# Fitting an antibody to the loops of a pentapeptide repeat protein

A surface of glycine-rich loops, with acidic and basic side chains side by side and few hydrophobic groups, is an awkward thing to bind. Its charges and exposed backbone are comfortable in water, and a binder has to compensate for the solvation it takes away. That was the problem facing an antibody Fv at this site on a pentapeptide repeat-containing protein from Nostocaceae.

Target: MQNLSNQPVKSAHELKRKYEAGERDFRAAELSKADLQETYLEGVDLSGANLDAAKLSKADLSGANLSGVYLRKANLRGANLSGADLFKDKLVGADLSEADLRGADLRGANLNGANLNAAKYDSYTVFPEDFDPISAKMMQLEE

Starting Fv: VH: QITLKESGPTLVKPTQTLTLTCTFSGFSASQYVIAISWIRQPPGKALEWLASIRLQGGDFYNPSLKSRLTVTKDTSKNQVVLTMTNMDPVDTATYYCARTSRRVFDYWGQGTLVTVSS VL: DIQMTQSPSSLSTSVGDRVTITCRASQDIEKYLAWYQQKPGKAPKLLIYDANKLQSGVASRFSGSGSGTDFTFTISSLQPEDVATYFCQQIDDYPTTFGQGTKLEIK

Structure prediction before any mutation:
Amino acid sequence: MQNLSNQPVKSAHELKRKYEAGERDFRAAELSKADLQETYLEGVDLSGANLDAAKLSKADLSGANLSGVYLRKANLRGANLSGADLFKDKLVGADLSEADLRGADLRGANLNGANLNAAKYDSYTVFPEDFDPISAKMMQLEE
Amino acid sequence: QITLKESGPTLVKPTQTLTLTCTFSGFSASQYVIAISWIRQPPGKALEWLASIRLQGGDFYNPSLKSRLTVTKDTSKNQVVLTMTNMDPVDTATYYCARTSRRVFDYWGQGTLVTVSS
Amino acid sequence: DIQMTQSPSSLSTSVGDRVTITCRASQDIEKYLAWYQQKPGKAPKLLIYDANKLQSGVASRFSGSGSGTDFTFTISSLQPEDVATYFCQQIDDYPTTFGQGTKLEIK
């Protein structure tokens, strides 16, 4: 077996190093409980990654592909998720308070028990069926 | 009025790099949900998605072609550029750019036929 | 990758007739499917998204239905200007993929 660099990323340190080197494809990354606070991750592909219980407060995930990501009980407080693809995300119990969700696609996402207090949305944000952002105490911004 | 227009060479030789520019107008490049996508259609065959780039975000690629594709943007010029390396006659197709919203292509350019031939 | 299979590959019918085209996905894509019209020599035009939602500015004679793996596109009363190839797109997973198309002609 060759030692190939195609193995999934397994730590915050490895992820940050590869991102700084210009990599953006982090599909299937194994980042449960990873400390990614205030990390720049604009436009990354983390689809299918495991980020359960990860610390992502104030991380920049704008424009990221997060479709089908496990984010159960993750800390996304104040994270920038503007324009992110959160299609079918597993967000049960996640803290999205004060997150920026303007333009995000949350169709099919599981938001049961998630905290969205003061999270930002706009007319371009798309929510799961039967989700009410007013009841979740989100902040609607103009366009 | 929303418009998109593809520009670039219509004939390339095998192994050459194709560079196509999509120039768009009629919508703001600052909208979070909007991407520009490149889609191609070989003569008589199904459409194939190549790549997308969010105007306020990152780029992503069809995995089968990722090693050959680069998409970049210059939002001050309302332009998106596709580069495709190592062209082959099987890459002969009409290449479209399209405005992408919520994963669908709601406005398309007229397309440009690119022929790859010796 | 999700394969999309359309049926029929072509059909010829009369003005005023009801037209039905089907699309089958190789796996469950819920409602995440779009339909496009492509007239000869022209770029595609989006007609329907999320299986059954009509795009703004599209005539009400066009409709879509279905979920899961089986989807239907309907023209309730065929008009002369509807001569085109129609195809579906799944938007459930990347890479997004298209059906091979159905060529519609008028007798």

All structures and outcomes were computed, and none was measured experimentally. The prefixes H: and L: mark the antibody's heavy and light chains, each numbered sequentially, and unprefixed residues belong to the target. Each trial was built on and compared with the best design so far, called the reference.

## Trial 1: H:Gly57

Proline went in place of H:Gly57, a CDR-H2 residue that only grazed Gly63. Placed in the reference, it left predicted binding about where it was. The ring rested against Glu42, so the loop apparently had room for it but gained little, and glycine stayed.

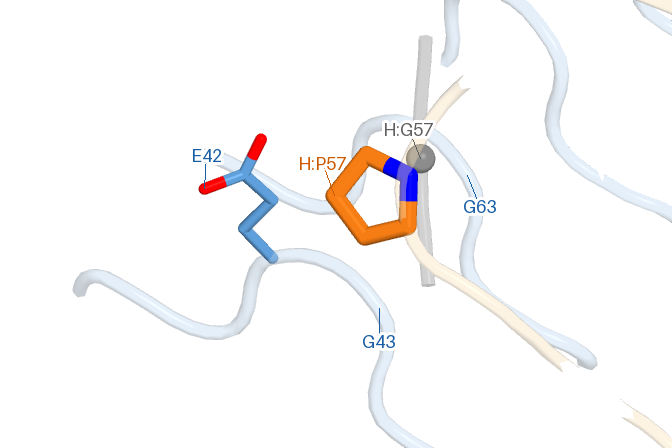
Proline (orange) in place of H:Gly57 (gray), with target residues Glu42, Gly43 and Gly63 in blue. In every panel, a dashed line is a polar contact in that particular model; some don't hold up in repeat predictions, and the text doesn't count them.

## Trial 2: L:Asp50

Glutamine was tried in place of L:Asp50, which formed a salt bridge from CDR-L2 to Arg107. The computed verdict was detrimental. The variant could not be positioned reliably on the target, but a neutral amide would presumably be a poorer partner for the guanidinium than a carboxylate.

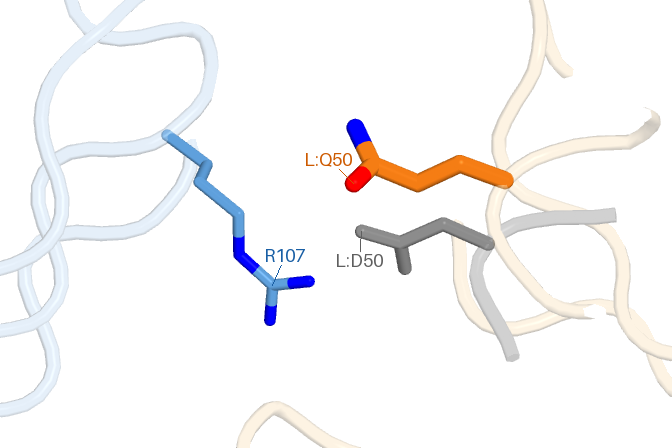
Glutamine in place of L:Asp50, with Arg107.

## Trial 3: H:Gln31

Valine went in place of H:Gln31 in CDR-H1, which lay against Tyr124 and hydrogen-bonded to it. Variant and reference were predicted to bind about equally. Valine kept the packing without the hydrogen bond, suggesting that this bond was worth little more than one to water. Glutamine was retained.

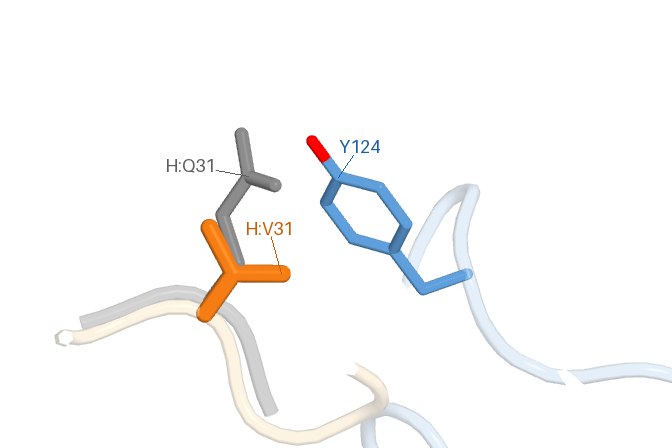
Valine in place of H:Gln31, with Tyr124.

## Trial 4: H:Arg54 and L:Ile91

This trial combined threonine in place of H:Arg54 in CDR-H2 with methionine in place of L:Ile91 in CDR-L3. The arginine had paired with Asp85 and hydrogen-bonded to the Gly83 backbone, while the isoleucine brushed Phe87 and Arg107.

The variant was expected to bind about as strongly as the reference, and neither replacement was kept. Threonine only just reached Gly63, and methionine made the same faint contacts as isoleucine. The arginine's polar bonds therefore looked dispensable, although one replacement could have masked the other.

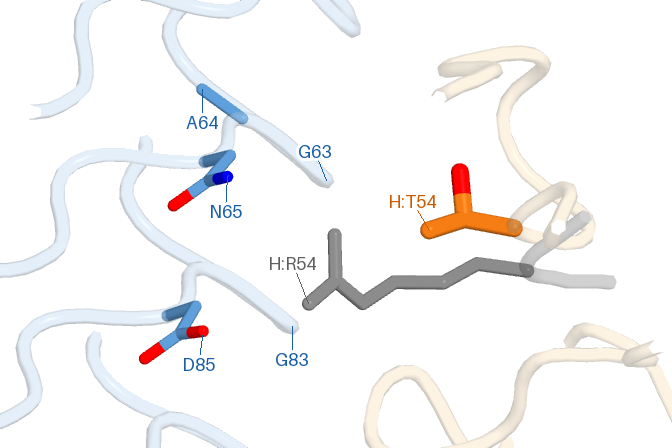
Threonine in place of H:Arg54, with Gly63, Gly83 and Asp85.

## Trial 5: H:Arg102

Histidine went in place of H:Arg102 in CDR-H3, which leaned on Val126 and bonded through its backbone to Arg107. With this replacement the modelled complex was tighter, and it became the reference.

Histidine preserved both contacts, settled against Asp105 and added a hydrogen bond to the Tyr124 backbone. A compact ring able to pack and hydrogen-bond at once probably suited this spot better than a long, flexible cation.

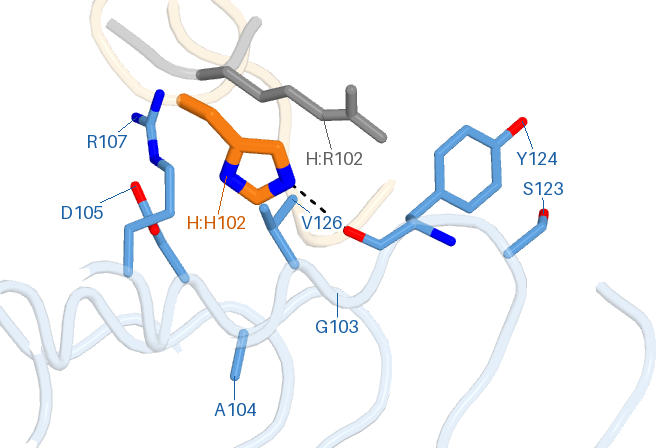
Histidine in place of H:Arg102, with Asp105, Arg107, Tyr124 and Val126.

## Trial 6: H:Arg103

Next door, serine was put in place of H:Arg103, which formed a salt bridge with Asp85 and lay against Phe87. This shifted predicted binding sharply for the worse. No trustworthy arrangement of the complex emerged, so the reason is an inference: serine had neither the charge for the carboxylate nor the length to cover the aromatic ring.

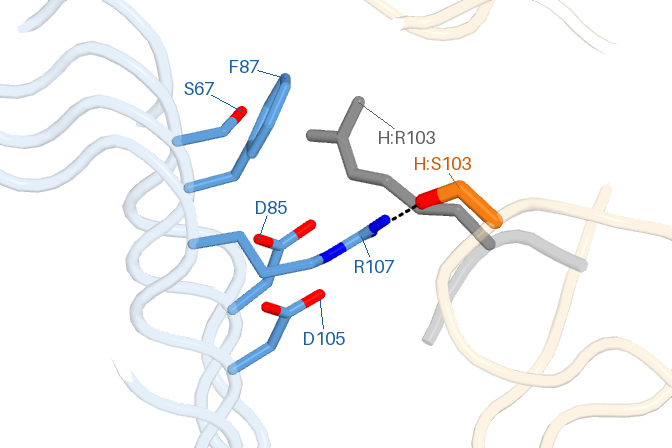
Serine in place of H:Arg103, with Asp85, Phe87 and Arg107.

## Trial 7: H:Arg54

Lysine was tried in place of H:Arg54, which in the current reference simply rested on Asn65. The computed verdict was beneficial, and lysine was carried forward.

It lay against Gly63 and hydrogen-bonded to the backbones of Gly63 and Gly83. Glycines leave their carbonyls accessible, and a slender chain ending in an ammonium group may have reached them more comfortably than the broad guanidinium did. The threonine tried earlier was presumably too short.

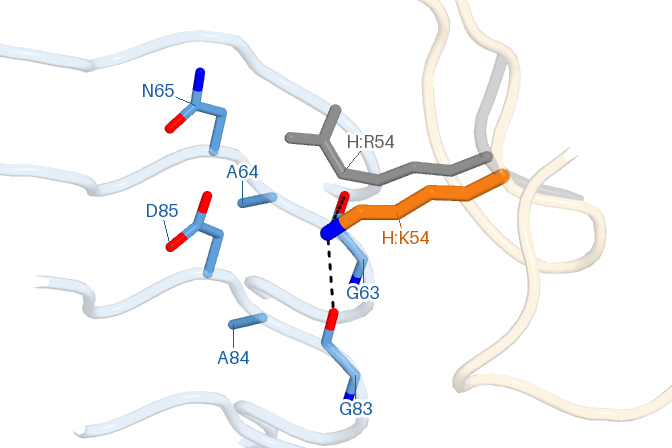
Lysine in place of H:Arg54, with Gly63, Asn65 and Gly83.

## Trial 8: H:His102

Glycine went in place of H:His102, removing the ring that touched Asp105, Val126 and the Tyr124 backbone. Against the reference, the variant was predicted to bind more weakly, so histidine stayed. At this position only the backbone bond to Arg107 survived, and elsewhere L:Tyr32 lost its packing against Arg107. The ring seemed to support neighbouring contacts as well as making its own.

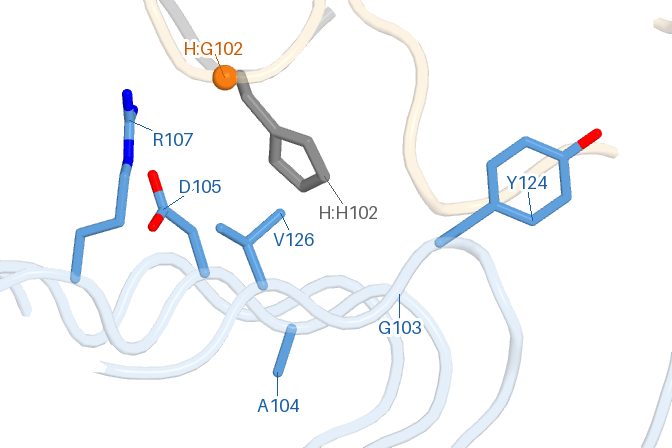
Glycine in place of H:His102, with Asp105, Arg107, Tyr124 and Val126.

## Trial 9: L:Tyr32

Phenylalanine was put in place of L:Tyr32, the CDR-L1 aromatic lying against Phe87, Lys88 and Arg107. The variant was expected to bind about as well as the reference. All of that packing persisted, which suggested that the ring did the work and the hydroxyl added little. Tyrosine remained.

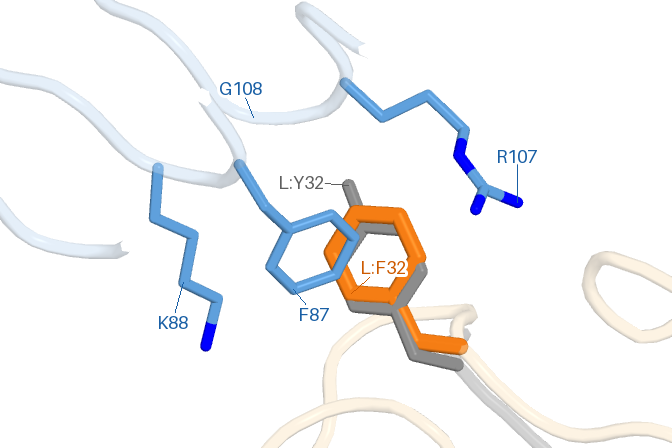
Phenylalanine in place of L:Tyr32, with Phe87, Lys88 and Arg107.

## Trial 10: H:Tyr32 and H:Ser101

Proline in place of H:Tyr32 in CDR-H1 came together with isoleucine in place of H:Ser101 in CDR-H3. The tyrosine had covered the target's Arg102 and Gly103 and hydrogen-bonded to Asp122, whereas the serine had no lasting contact. With both introduced, the modelled complex was tighter, and the pair entered the reference.

Proline sat against Ser82, isoleucine grazed Tyr124, and H:Lys54 lost its bond to the Gly63 backbone. These contacts do not readily explain the gain. Loop stiffening or added hydrophobic surface might have helped, but neither replacement could be credited alone.

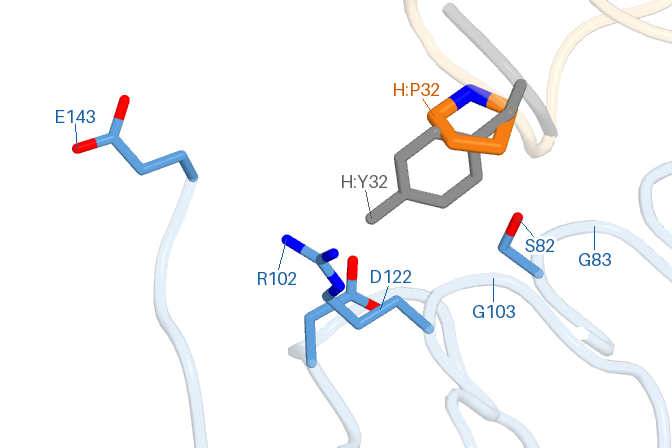
Proline in place of H:Tyr32, with the target's Ser82, Arg102, Gly103 and Asp122.

## Trial 11: L:Asp50

Tyrosine went in place of L:Asp50, still the salt-bridge partner of Arg107. In the reference, it caused a large unfavorable shift in predicted binding.

The tyrosine merely skimmed Val126, and the interface rearranged. H:His102 lost its bond to Arg107, H:Arg103 left Phe87, and L:Glu30 gave up Lys88 and came close to the like-charged Glu129. New hydrogen bonds, from H:His102 to the Gly103 backbone and from the L:Ile91 backbone to Arg107, did not compensate. Taken with the glutamine result, this suggested that the aspartate's charge pair helped hold the Fv in register.

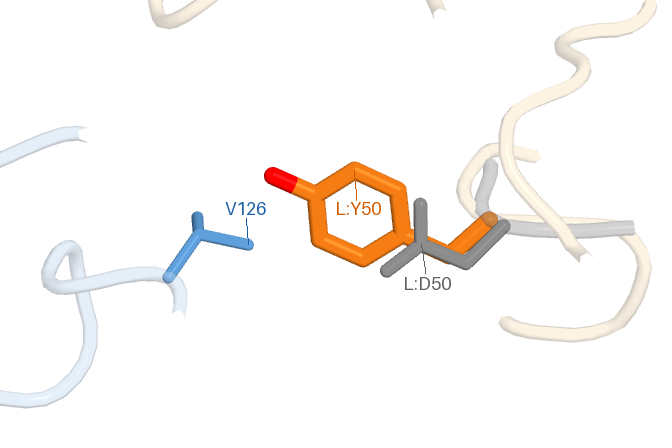
Tyrosine in place of L:Asp50, with Val126 and the old binder laid onto the new pose.

## Trial 12: L:Glu30

Aspartate was tried in place of L:Glu30, which reached from CDR-L1 to form a salt bridge with Lys88. The computed effect was negligible, and glutamate stayed. The shorter acid made no persistent contact, a loss perhaps tolerated because L:Asp92 also paired with Lys88.

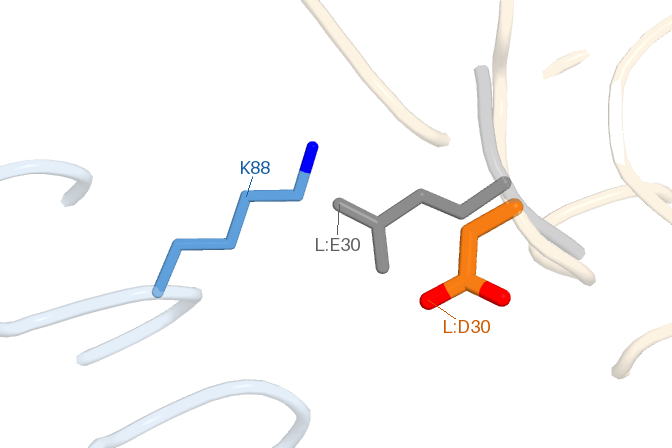
Aspartate in place of L:Glu30, with Lys88.

## Trial 13: H:Val33

Glycine went in place of H:Val33, a CDR-H1 residue packed against Gly103 and Tyr124. The variant was predicted to bind more tightly than the reference, and succeeded it.

Glycine itself only brushed Gly83 and Gly103, but H:Gln31 gained a hydrogen bond to Asp122, and both H:Gln31 and H:Ile34 now met Tyr124. Removing the branched side chain probably gave the loop the room or flexibility to settle around that tyrosine.

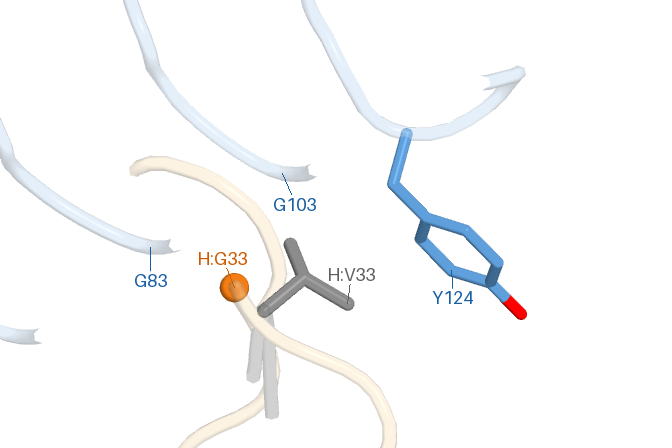
Glycine in place of H:Val33, with Gly83, Gly103 and Tyr124.

## Trial 14: H:Gln56

Lysine was put in place of H:Gln56 in CDR-H2, which lightly touched Glu42, Ser62 and Gly63. The variant was expected to bind about as strongly, and was set aside. Lysine made the same glancing contacts and no salt bridge to Glu42, probably remaining mostly in solvent.

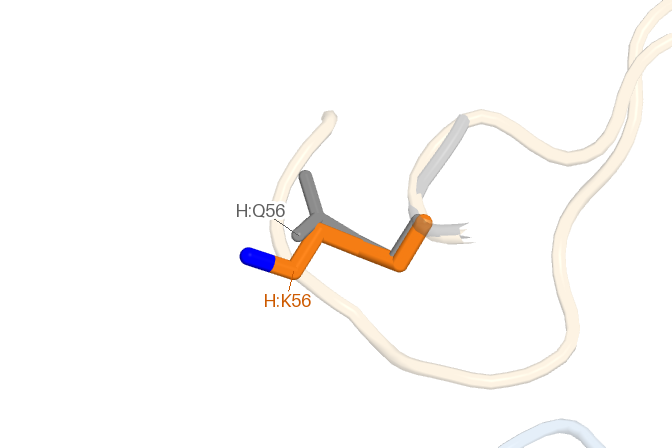
Lysine in place of H:Gln56, with no target residue near enough to draw.

## Trial 15: L:Asp92

Glutamate went in place of L:Asp92, the CDR-L3 salt-bridge partner of Lys88. With it introduced, the modelled complex was about as tight as before, and aspartate was kept. The bridge persisted with some added packing against Lys88, whose flexible side chain could apparently accommodate either acid.

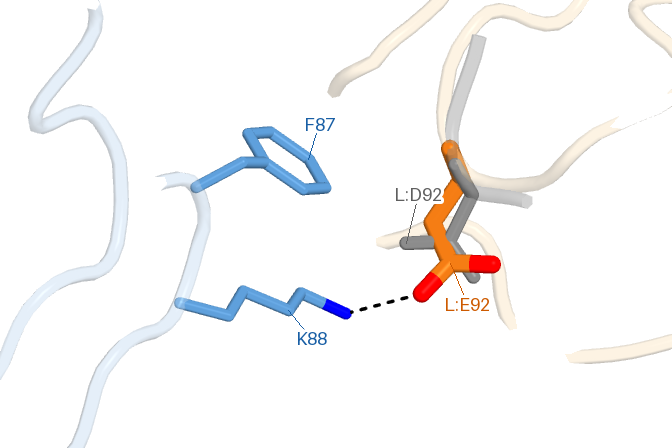
Glutamate in place of L:Asp92, with Phe87 and Lys88.

## Trial 16: H:Ser30

Aspartate was tried in place of H:Ser30, a CDR-H1 residue with no stable target contact. It left predicted binding essentially unchanged and was not adopted. The new carboxylate found no partner either, and presumably stayed solvated.

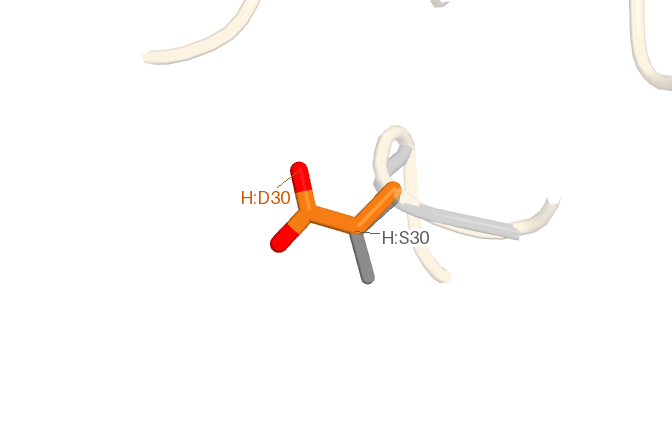
Aspartate in place of H:Ser30, with no target residue near enough to draw.

## The best design and what the target wants

The variant from trial 13 ranked highest, with predicted binding far better than that of the starting Fv. It carried H:Pro32, H:Gly33, H:Lys54, H:Ile101 and H:His102, with the light chain unchanged.

Final Fv: VH: QITLKESGPTLVKPTQTLTLTCTFSGFSASQPGIAISWIRQPPGKALEWLASIKLQGGDFYNPSLKSRLTVTKDTSKNQVVLTMTNMDPVDTATYYCARTIHRVFDYWGQGTLVTVSS VL: DIQMTQSPSSLSTSVGDRVTITCRASQDIEKYLAWYQQKPGKAPKLLIYDANKLQSGVASRFSGSGSGTDFTFTISSLQPEDVATYFCQQIDDYPTTFGQGTKLEIK

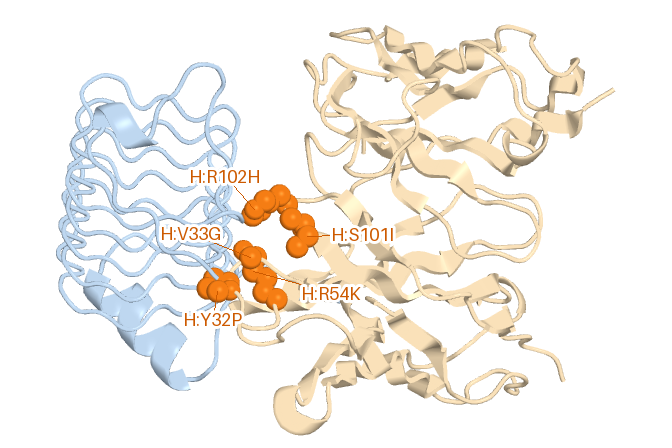
The whole final complex, with the target pale blue, the binder pale orange and the side chains that differ from the start as orange spheres.

The predictions favored an interface built on an aspartate at L:50 for Arg107, a long cation at H:103 for Asp85 and Phe87, and a compact, hydrogen-bonding ring at H:102 against Asp105 and Val126. Nearby, either tyrosine or phenylalanine served at L:32, and either acid at L:92. In the confidently modelled final complex, L:Lys31 and L:Lys53 also paired with Glu129, though neither was varied.

Along the glycine-rich loops, the predictions preferred lysine at H:54, which ended up bonded to the Ala64 and Gly83 backbones. They also favored glycine at H:33 and, as a pair, proline at H:32 with isoleucine at H:101, an arrangement in which H:Gln31, H:Ile34 and H:Ile101 gathered on Tyr124. Extra charge at the peripheral H:30 or H:56 brought no predicted benefit. The replacements to avoid, on these predictions, were those that removed the charge at L:50 or cut back the side chains at H:102 and H:103.